# Tracing substitutions in a nanobody against an HPt domain

The surface this nanobody covers is mostly helical, with a hydrophobic patch, a polar rim and a stretch of N-terminal tail. It belongs to an HPt domain-containing protein from Nitrospirota. Nothing here has been tested at the bench, so all structures and binding effects are computed.

Target sequence: MQNSGDTAPEWLEGDKKLFSGIKNIFIKNVPSQMERLKDAFASNDISTIELLSHSIKGAAAMIGAMPLKEEAGKVEQAAMESDLDNARVCFEGMEREFKKTLSALQSS

Starting nanobody: EVQLVESGGGLVQAGGSLRLFCAASGFPIRDHPMAWLRQAPGKRREWVALIFPEGDTLYADSVKDRFTISRDNAKNTVSLQMNSLKPEDTAIYFCARIDDSRLWLWGQGTQVTVSS

Modelled complex:
């Protein structure tokens, strides 16, 4: 029997060392993943678009960046549907939210 | 139904080793950050180790260099190798799936008791 997650772990946001570690992993990995995602769009590489948008969605969820998580999910879904035109449109929102997220993490 | 079932707990002397296992069902572990948590008697539940889909790991200072988190995507299991155990490691250990910064799902736990 599993305890349901209505009790979001307060220690994630209140544990400065844990959050710092998660933040550092995001800062380490996600900027290069965003550049690779741009390259995948330039080459119409739908499978890489799906893979990278999925990975960035997970990373955003871990740091509580819900707007970025949502935009990455839209890109992922469009890629799963092979809708490259819609994926490109959604990617614009994803880039804006990534910049906001990165700026917020680096200012703290 | 999503389930996490921990096993491998037991009684061990200080300095000994144990390996915990977490069997996940209802989702593929490769897609989620996974964690081990623990709760000692009279204390709040605390994080022990995290593993990310990309392979990065984080450890609490109290267990760093003694514990190793790993996963087997083919078996859909997460493991915690615990070496150089101390009485202060006595706790119920929980496997957790992390959905976001506010939503963690965990199992029933497995008891680890380290005697001095």

Numbering runs sequentially along each chain rather than following an antibody scheme. Initially, binder Trp47, Leu50, Phe52, Leu58 and Ile98 cover the target's Leu18, Ile22, Ile25 and Met62, while binder Asp56 and Asp61 pair with target Lys28 and Lys17. Each trial modifies the best design so far, called the reference, and every substitution is in the binder.

## Trial 1: D31E

D31E leaves predicted affinity essentially unchanged. In CDR1, Asp31 rests against target His54, and glutamate keeps that contact while adding a backbone hydrogen bond to it. A longer acid seems to offer little here, and the starting design remains the reference.

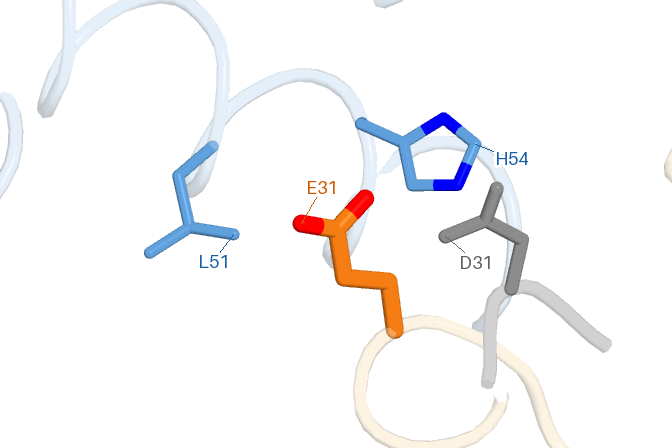
D31E beside target Leu51 and His54, with the old side chain gray, the new one orange and the target's residues blue. Only one of the repeated predictions is pictured each time, with dashes for its possible hydrogen bonds; the text follows the consensus of the predictions, so the two can differ.

## Trial 2: E54I and D99S

With E54I and D99S, predicted affinity is lower. CDR2 Glu54 hydrogen-bonds to target Ser55, whereas isoleucine can only lean on Ser55 and Asn29. In CDR3, Ser99 loses the faint contact Asp99 makes with target Ala61. The missing hydrogen bond is a plausible cause, though either substitution could contribute. Neither is kept.

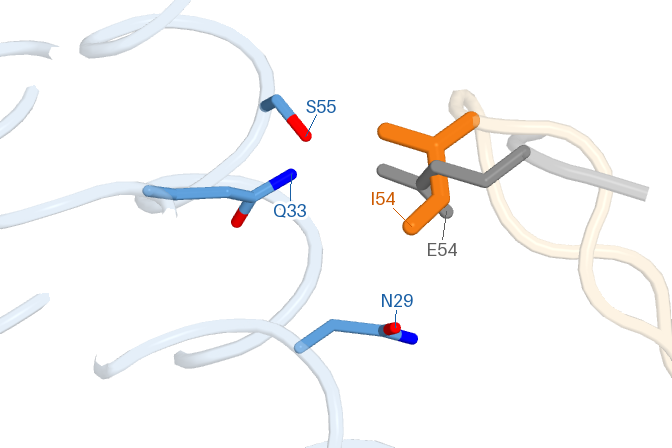
E54I with target Asn29, Gln33 and Ser55.

## Trial 3: D31R and L103F

Predicted affinity increases with D31R and L103F. Arg31 retains the contact with target His54, bonds to it through the backbone and forms a salt bridge with target Glu50. CDR3 Leu103 touches target Gly5, but Phe103 finds no consistent partner. Since glutamate at position 31 makes the backbone bond without benefit, complementary charge is the likelier explanation, although it is not isolated. Both substitutions enter the reference.

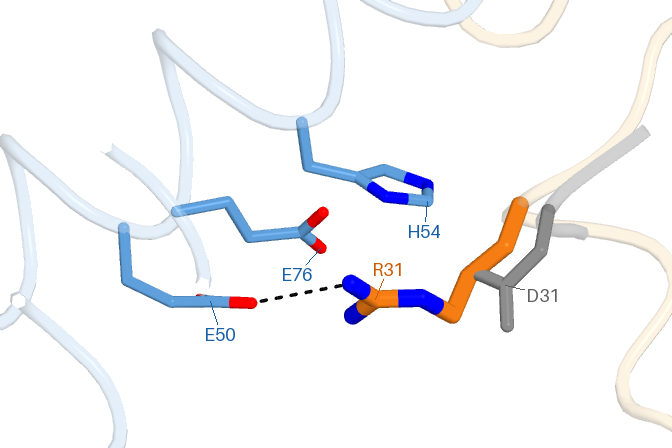
D31R with target Glu50, His54 and Glu76.

## Trial 4: E54F and I98K

E54F plus I98K is predicted to destabilize the complex. Phe54 trades the hydrogen bond to target Ser55 for contacts with Gln33, Leu52 and Ser55. In CDR3, Lys98 meets target Met62 as isoleucine does, but brings a charge to a nonpolar neighbor. Binder Asp100 also loses its salt bridge to target Lys69. Any of these could matter, and the reference stands.

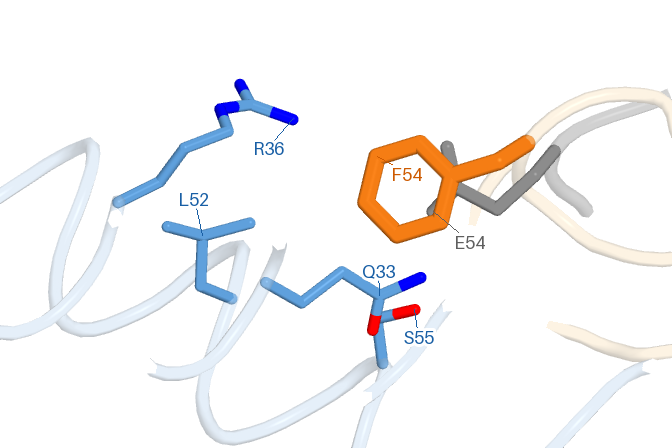
E54F with target Gln33, Arg36, Leu52 and Ser55.

## Trial 5: I98D and W104Q

The predicted effect of I98D with W104Q is negative, so both are dropped. Asp98 still touches target Met62, where a carboxylate is probably a poor fit. CDR3 Trp104 lies against target Pro9 and Trp11, contacts that glutamine gives up. The Asp100 bridge to target Lys69 disappears again, and new contacts from binder Ser101 and Phe103 apparently fail to compensate.

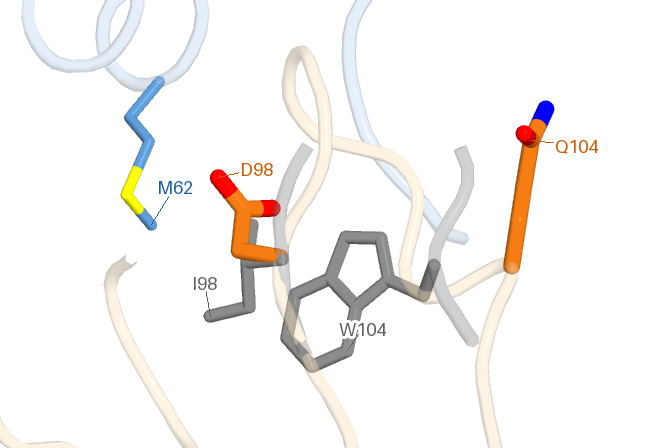
W104Q and I98D with target Met62, the old binder overlaid on the new pose.

## Trial 6: D100E

D100E makes no appreciable difference to predicted affinity and is not adopted. Either acid at this CDR3 position touches target Ala61 and pairs with Lys69, suggesting that the salt bridge accommodates both lengths.

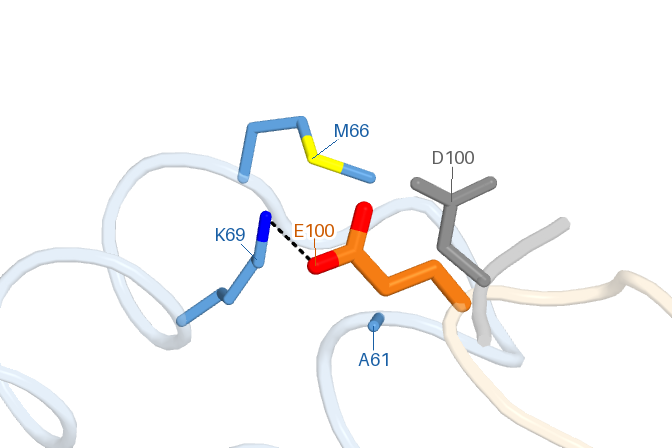
D100E with target Ala61, Met66 and Lys69.

## Trial 7: P33K and D56E

Predicted affinity is much lower after P33K and D56E, and the pair is discarded. In CDR1, lysine takes over proline's contact with target Met62, putting charge beside the hydrophobic patch. In CDR2, Glu56 preserves the contact with target Ile25 and the bridge to Lys28, but loses the hydrogen bond to Asn29. Binder Phe52 also comes away from Met62, and Arg31 no longer rests on target His54, so the disturbance appears to spread.

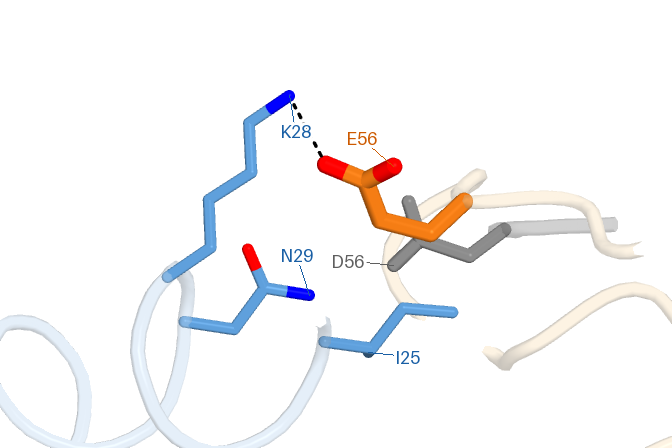
D56E with target Ile25, Lys28 and Asn29.

## Trial 8: F52W

For F52W, the predicted effect is neutral. CDR2 Phe52 spans target Ile25 and Met62, and tryptophan additionally reaches Ile22. However, binder Leu58 loses contact with Ile22 and Ile25, so the larger ring may simply redistribute the packing. The reference keeps phenylalanine.

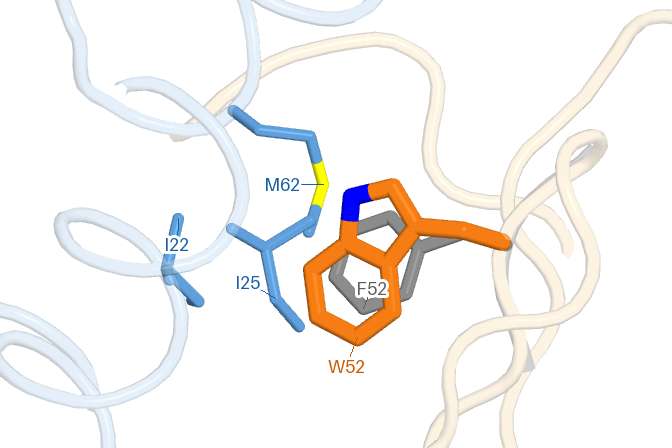
F52W with target Ile22, Ile25 and Met62.

## Trial 9: S101T

Predicted affinity holds level with S101T. CDR3 Ser101 only grazes the target around Leu12, Ala61 and Met62, while threonine sits more firmly against Pro9, Leu12 and Met62. The closer contact brings no evident return, and serine stays.

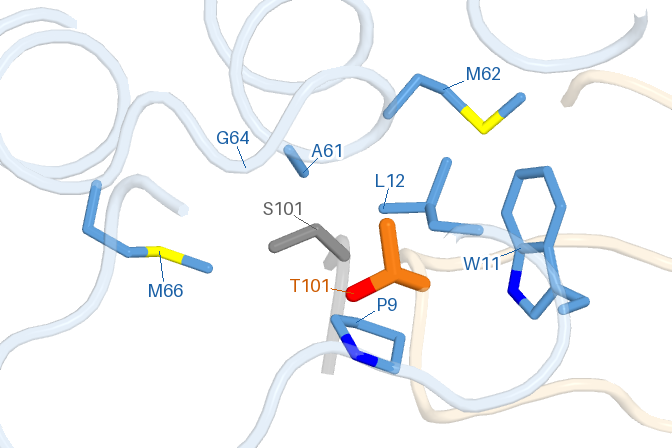
S101T with target Pro9, Leu12, Ala61, Met62 and nearby residues.

## Trial 10: F103T and L105S

F103T with L105S is predicted neither to stabilize nor to destabilize the complex. Neither residue at position 103 has a lasting target contact, and position 105 merely brushes the tail: Asn3 and Ser4 with leucine, Ser4 with serine. These CDR3 side chains seem to contribute little, and the reference is retained.

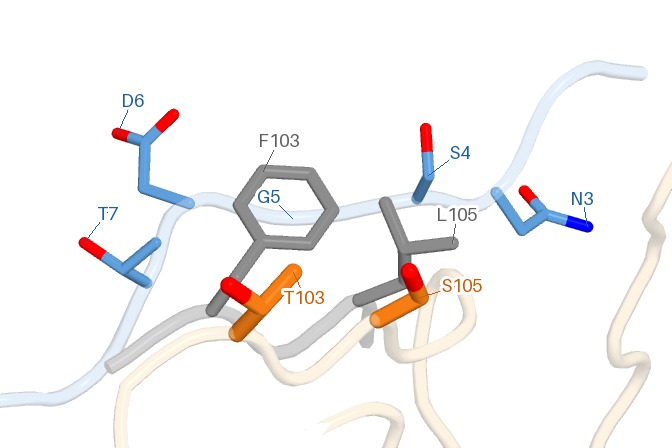
L105S and F103T beside the target's tail, Asn3 to Thr7.

## Trial 11: S101M and L105Q

With S101M and L105Q, predicted affinity is about the same, and neither carries forward. Met101 turns serine's glancing contacts with target Leu12 and Met62 into proper packing, while Gln105 only skims target Asn3. Binder Glu54 loses its hydrogen bond to target Ser55, so gains and losses may cancel.

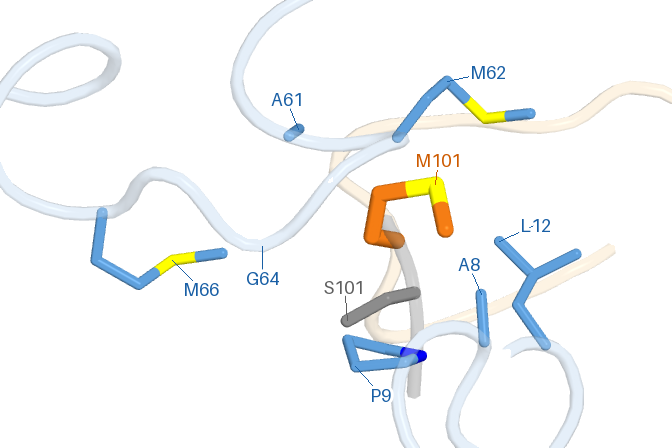
S101M with target Leu12, Ala61, Met62 and nearby residues.

## Trial 12: H32Y and S101G

H32Y together with S101G is predicted to stabilize the complex. The contacts do not explain why: neither histidine nor tyrosine at CDR1 position 32 consistently meets the target, and Gly101 approaches it as lightly as serine does. Glycine might allow a more comfortable loop conformation, but the credit cannot be divided. Both join the reference.

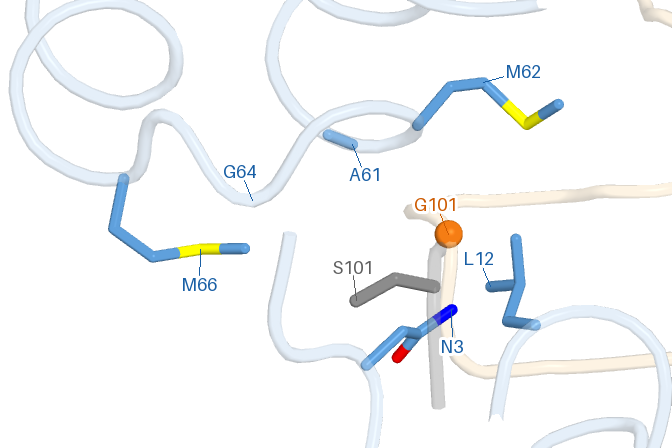
S101G with target Leu12, Ala61, Met62 and nearby residues.

## Trial 13: E54L and L58S

Predicted affinity decreases sharply with E54L and L58S, which are set aside. Glu54, now hydrogen-bonded to target Gln33, gives way to a leucine that only rests against Gln33 and Leu52. CDR2 Leu58 covers target Gly21, Ile22 and Ile25, whereas serine reaches just Ile25. Binder Asp56 also loses its bridge to target Lys28. Losing hydrophobic cover and polar bonds together could explain the size of the drop.

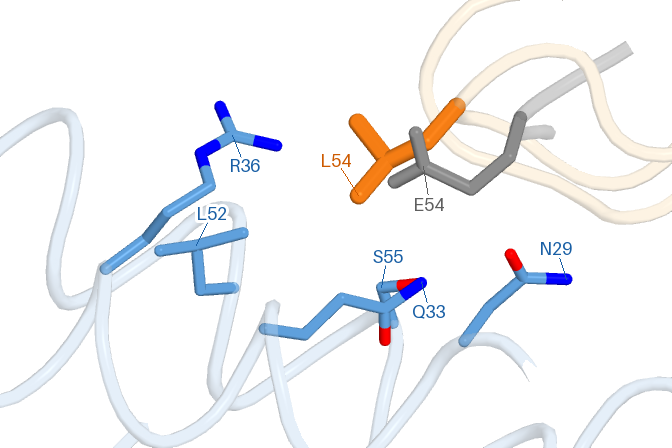
E54L with target Asn29, Gln33, Arg36, Leu52 and Ser55.

## Trial 14: D56G and G101W

The predicted effect of D56G and G101W is strongly negative. Glycine removes everything Asp56 does with target Ile25, Lys28 and Asn29. Trp101 replaces light contacts with packing against target Phe19 and a backbone hydrogen bond to Ala61. The lost aspartate is a natural suspect, though the bulky ring may also be costly. The reference is unchanged.

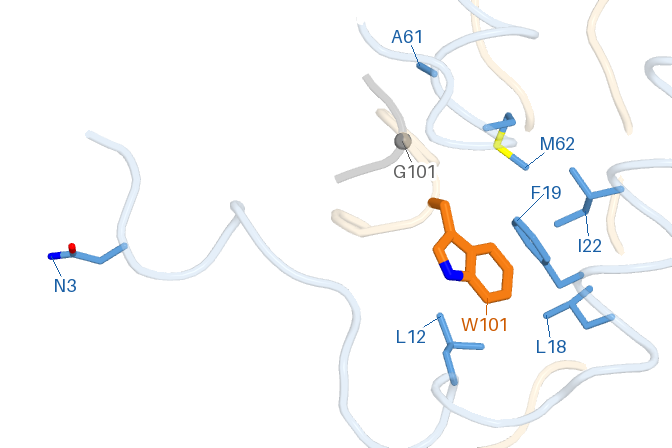
G101W with target Leu12, Phe19, Ala61, Met62 and nearby residues.

## Trial 15: P53M

P53M gives higher predicted affinity and becomes part of the reference. CDR2 Pro53 has no regular target contact, but methionine lies against target Ser55, and binder Asp56 now also packs against target Lys28. This substitution stands alone, so the gain is its own, perhaps through extra surface coverage or a less constrained loop.

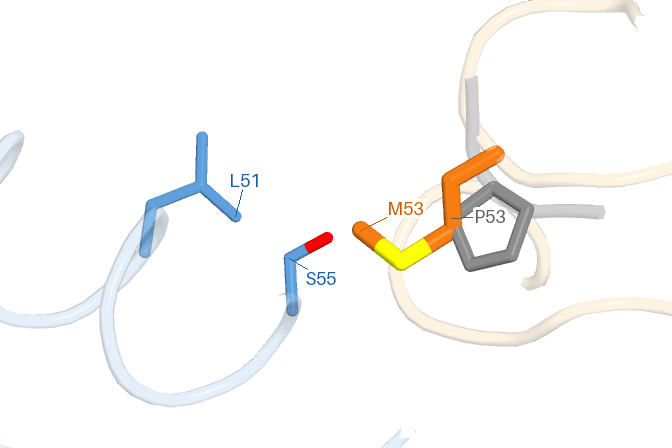
P53M with target Leu51 and Ser55.

## Trial 16: I98Y and G101I

I98Y and G101I are predicted to destabilize the complex substantially, and neither is kept. Tyr98 extends isoleucine's contact with target Met62 to Leu12, while Ile101, like glycine, makes only marginal contacts. Binder Leu50 shifts from target Leu18 toward Ile22 and Met62. Crowding is possible, but since threonine and methionine are tolerated at position 101, bulk there is not a sufficient explanation.

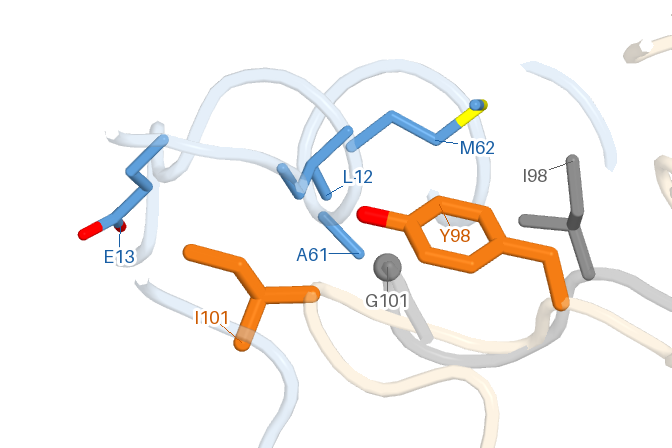
G101I and I98Y with target Leu12, Glu13, Ala61 and Met62.

## The resulting design

The best design overall comes from trial 15 and carries D31R, H32Y, P53M, S101G and L103F. Its predicted affinity is far higher than the starting design's, and its interface is modelled with confidence. In that model, binder Arg31 pairs with both Glu50 and Glu76 of the target, Tyr32 touches target His54, and Phe103 meets target Trp11 and Leu12.

Final nanobody: EVQLVESGGGLVQAGGSLRLFCAASGFPIRRYPMAWLRQAPGKRREWVALIFMEGDTLYADSVKDRFTISRDNAKNTVSLQMNSLKPEDTAIYFCARIDDGRFWLWGQGTQVTVSS

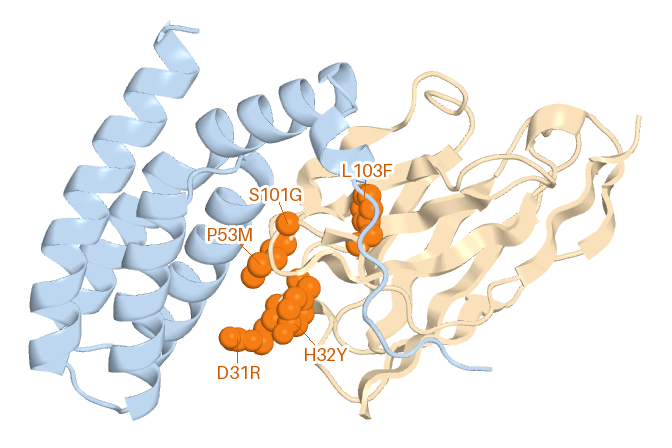
The whole final complex, with the target pale blue, the binder pale orange and side chains that differ from the start as orange spheres.

## What this target wants from a binder

The predictions favor hydrophobic cover over target Leu18, Ile22, Ile25 and Met62, supplied by binder Trp47, Leu50, an aromatic at 52, Leu58 and Ile98. Around the rim they favor complementary charge: arginine at binder position 31 for target Glu50 and Glu76, Asp56 for Lys28 and Asn29, Asp61 for Lys17, and either acid at 100 for Lys69. Binder Glu54 supplies a hydrogen bond to target Gln33 or Ser55. Methionine is favored at 53, as is Tyr32 combined with Gly101, while 103 and 105 appear permissive.

The predictions argue against charges facing target Met62, hydrophobic replacements for binder Glu54, altering Asp56, shrinking Leu58 or Trp104, and enlarging 98 and 101 together. All these warnings come from paired substitutions, so the individual costs remain uncertain.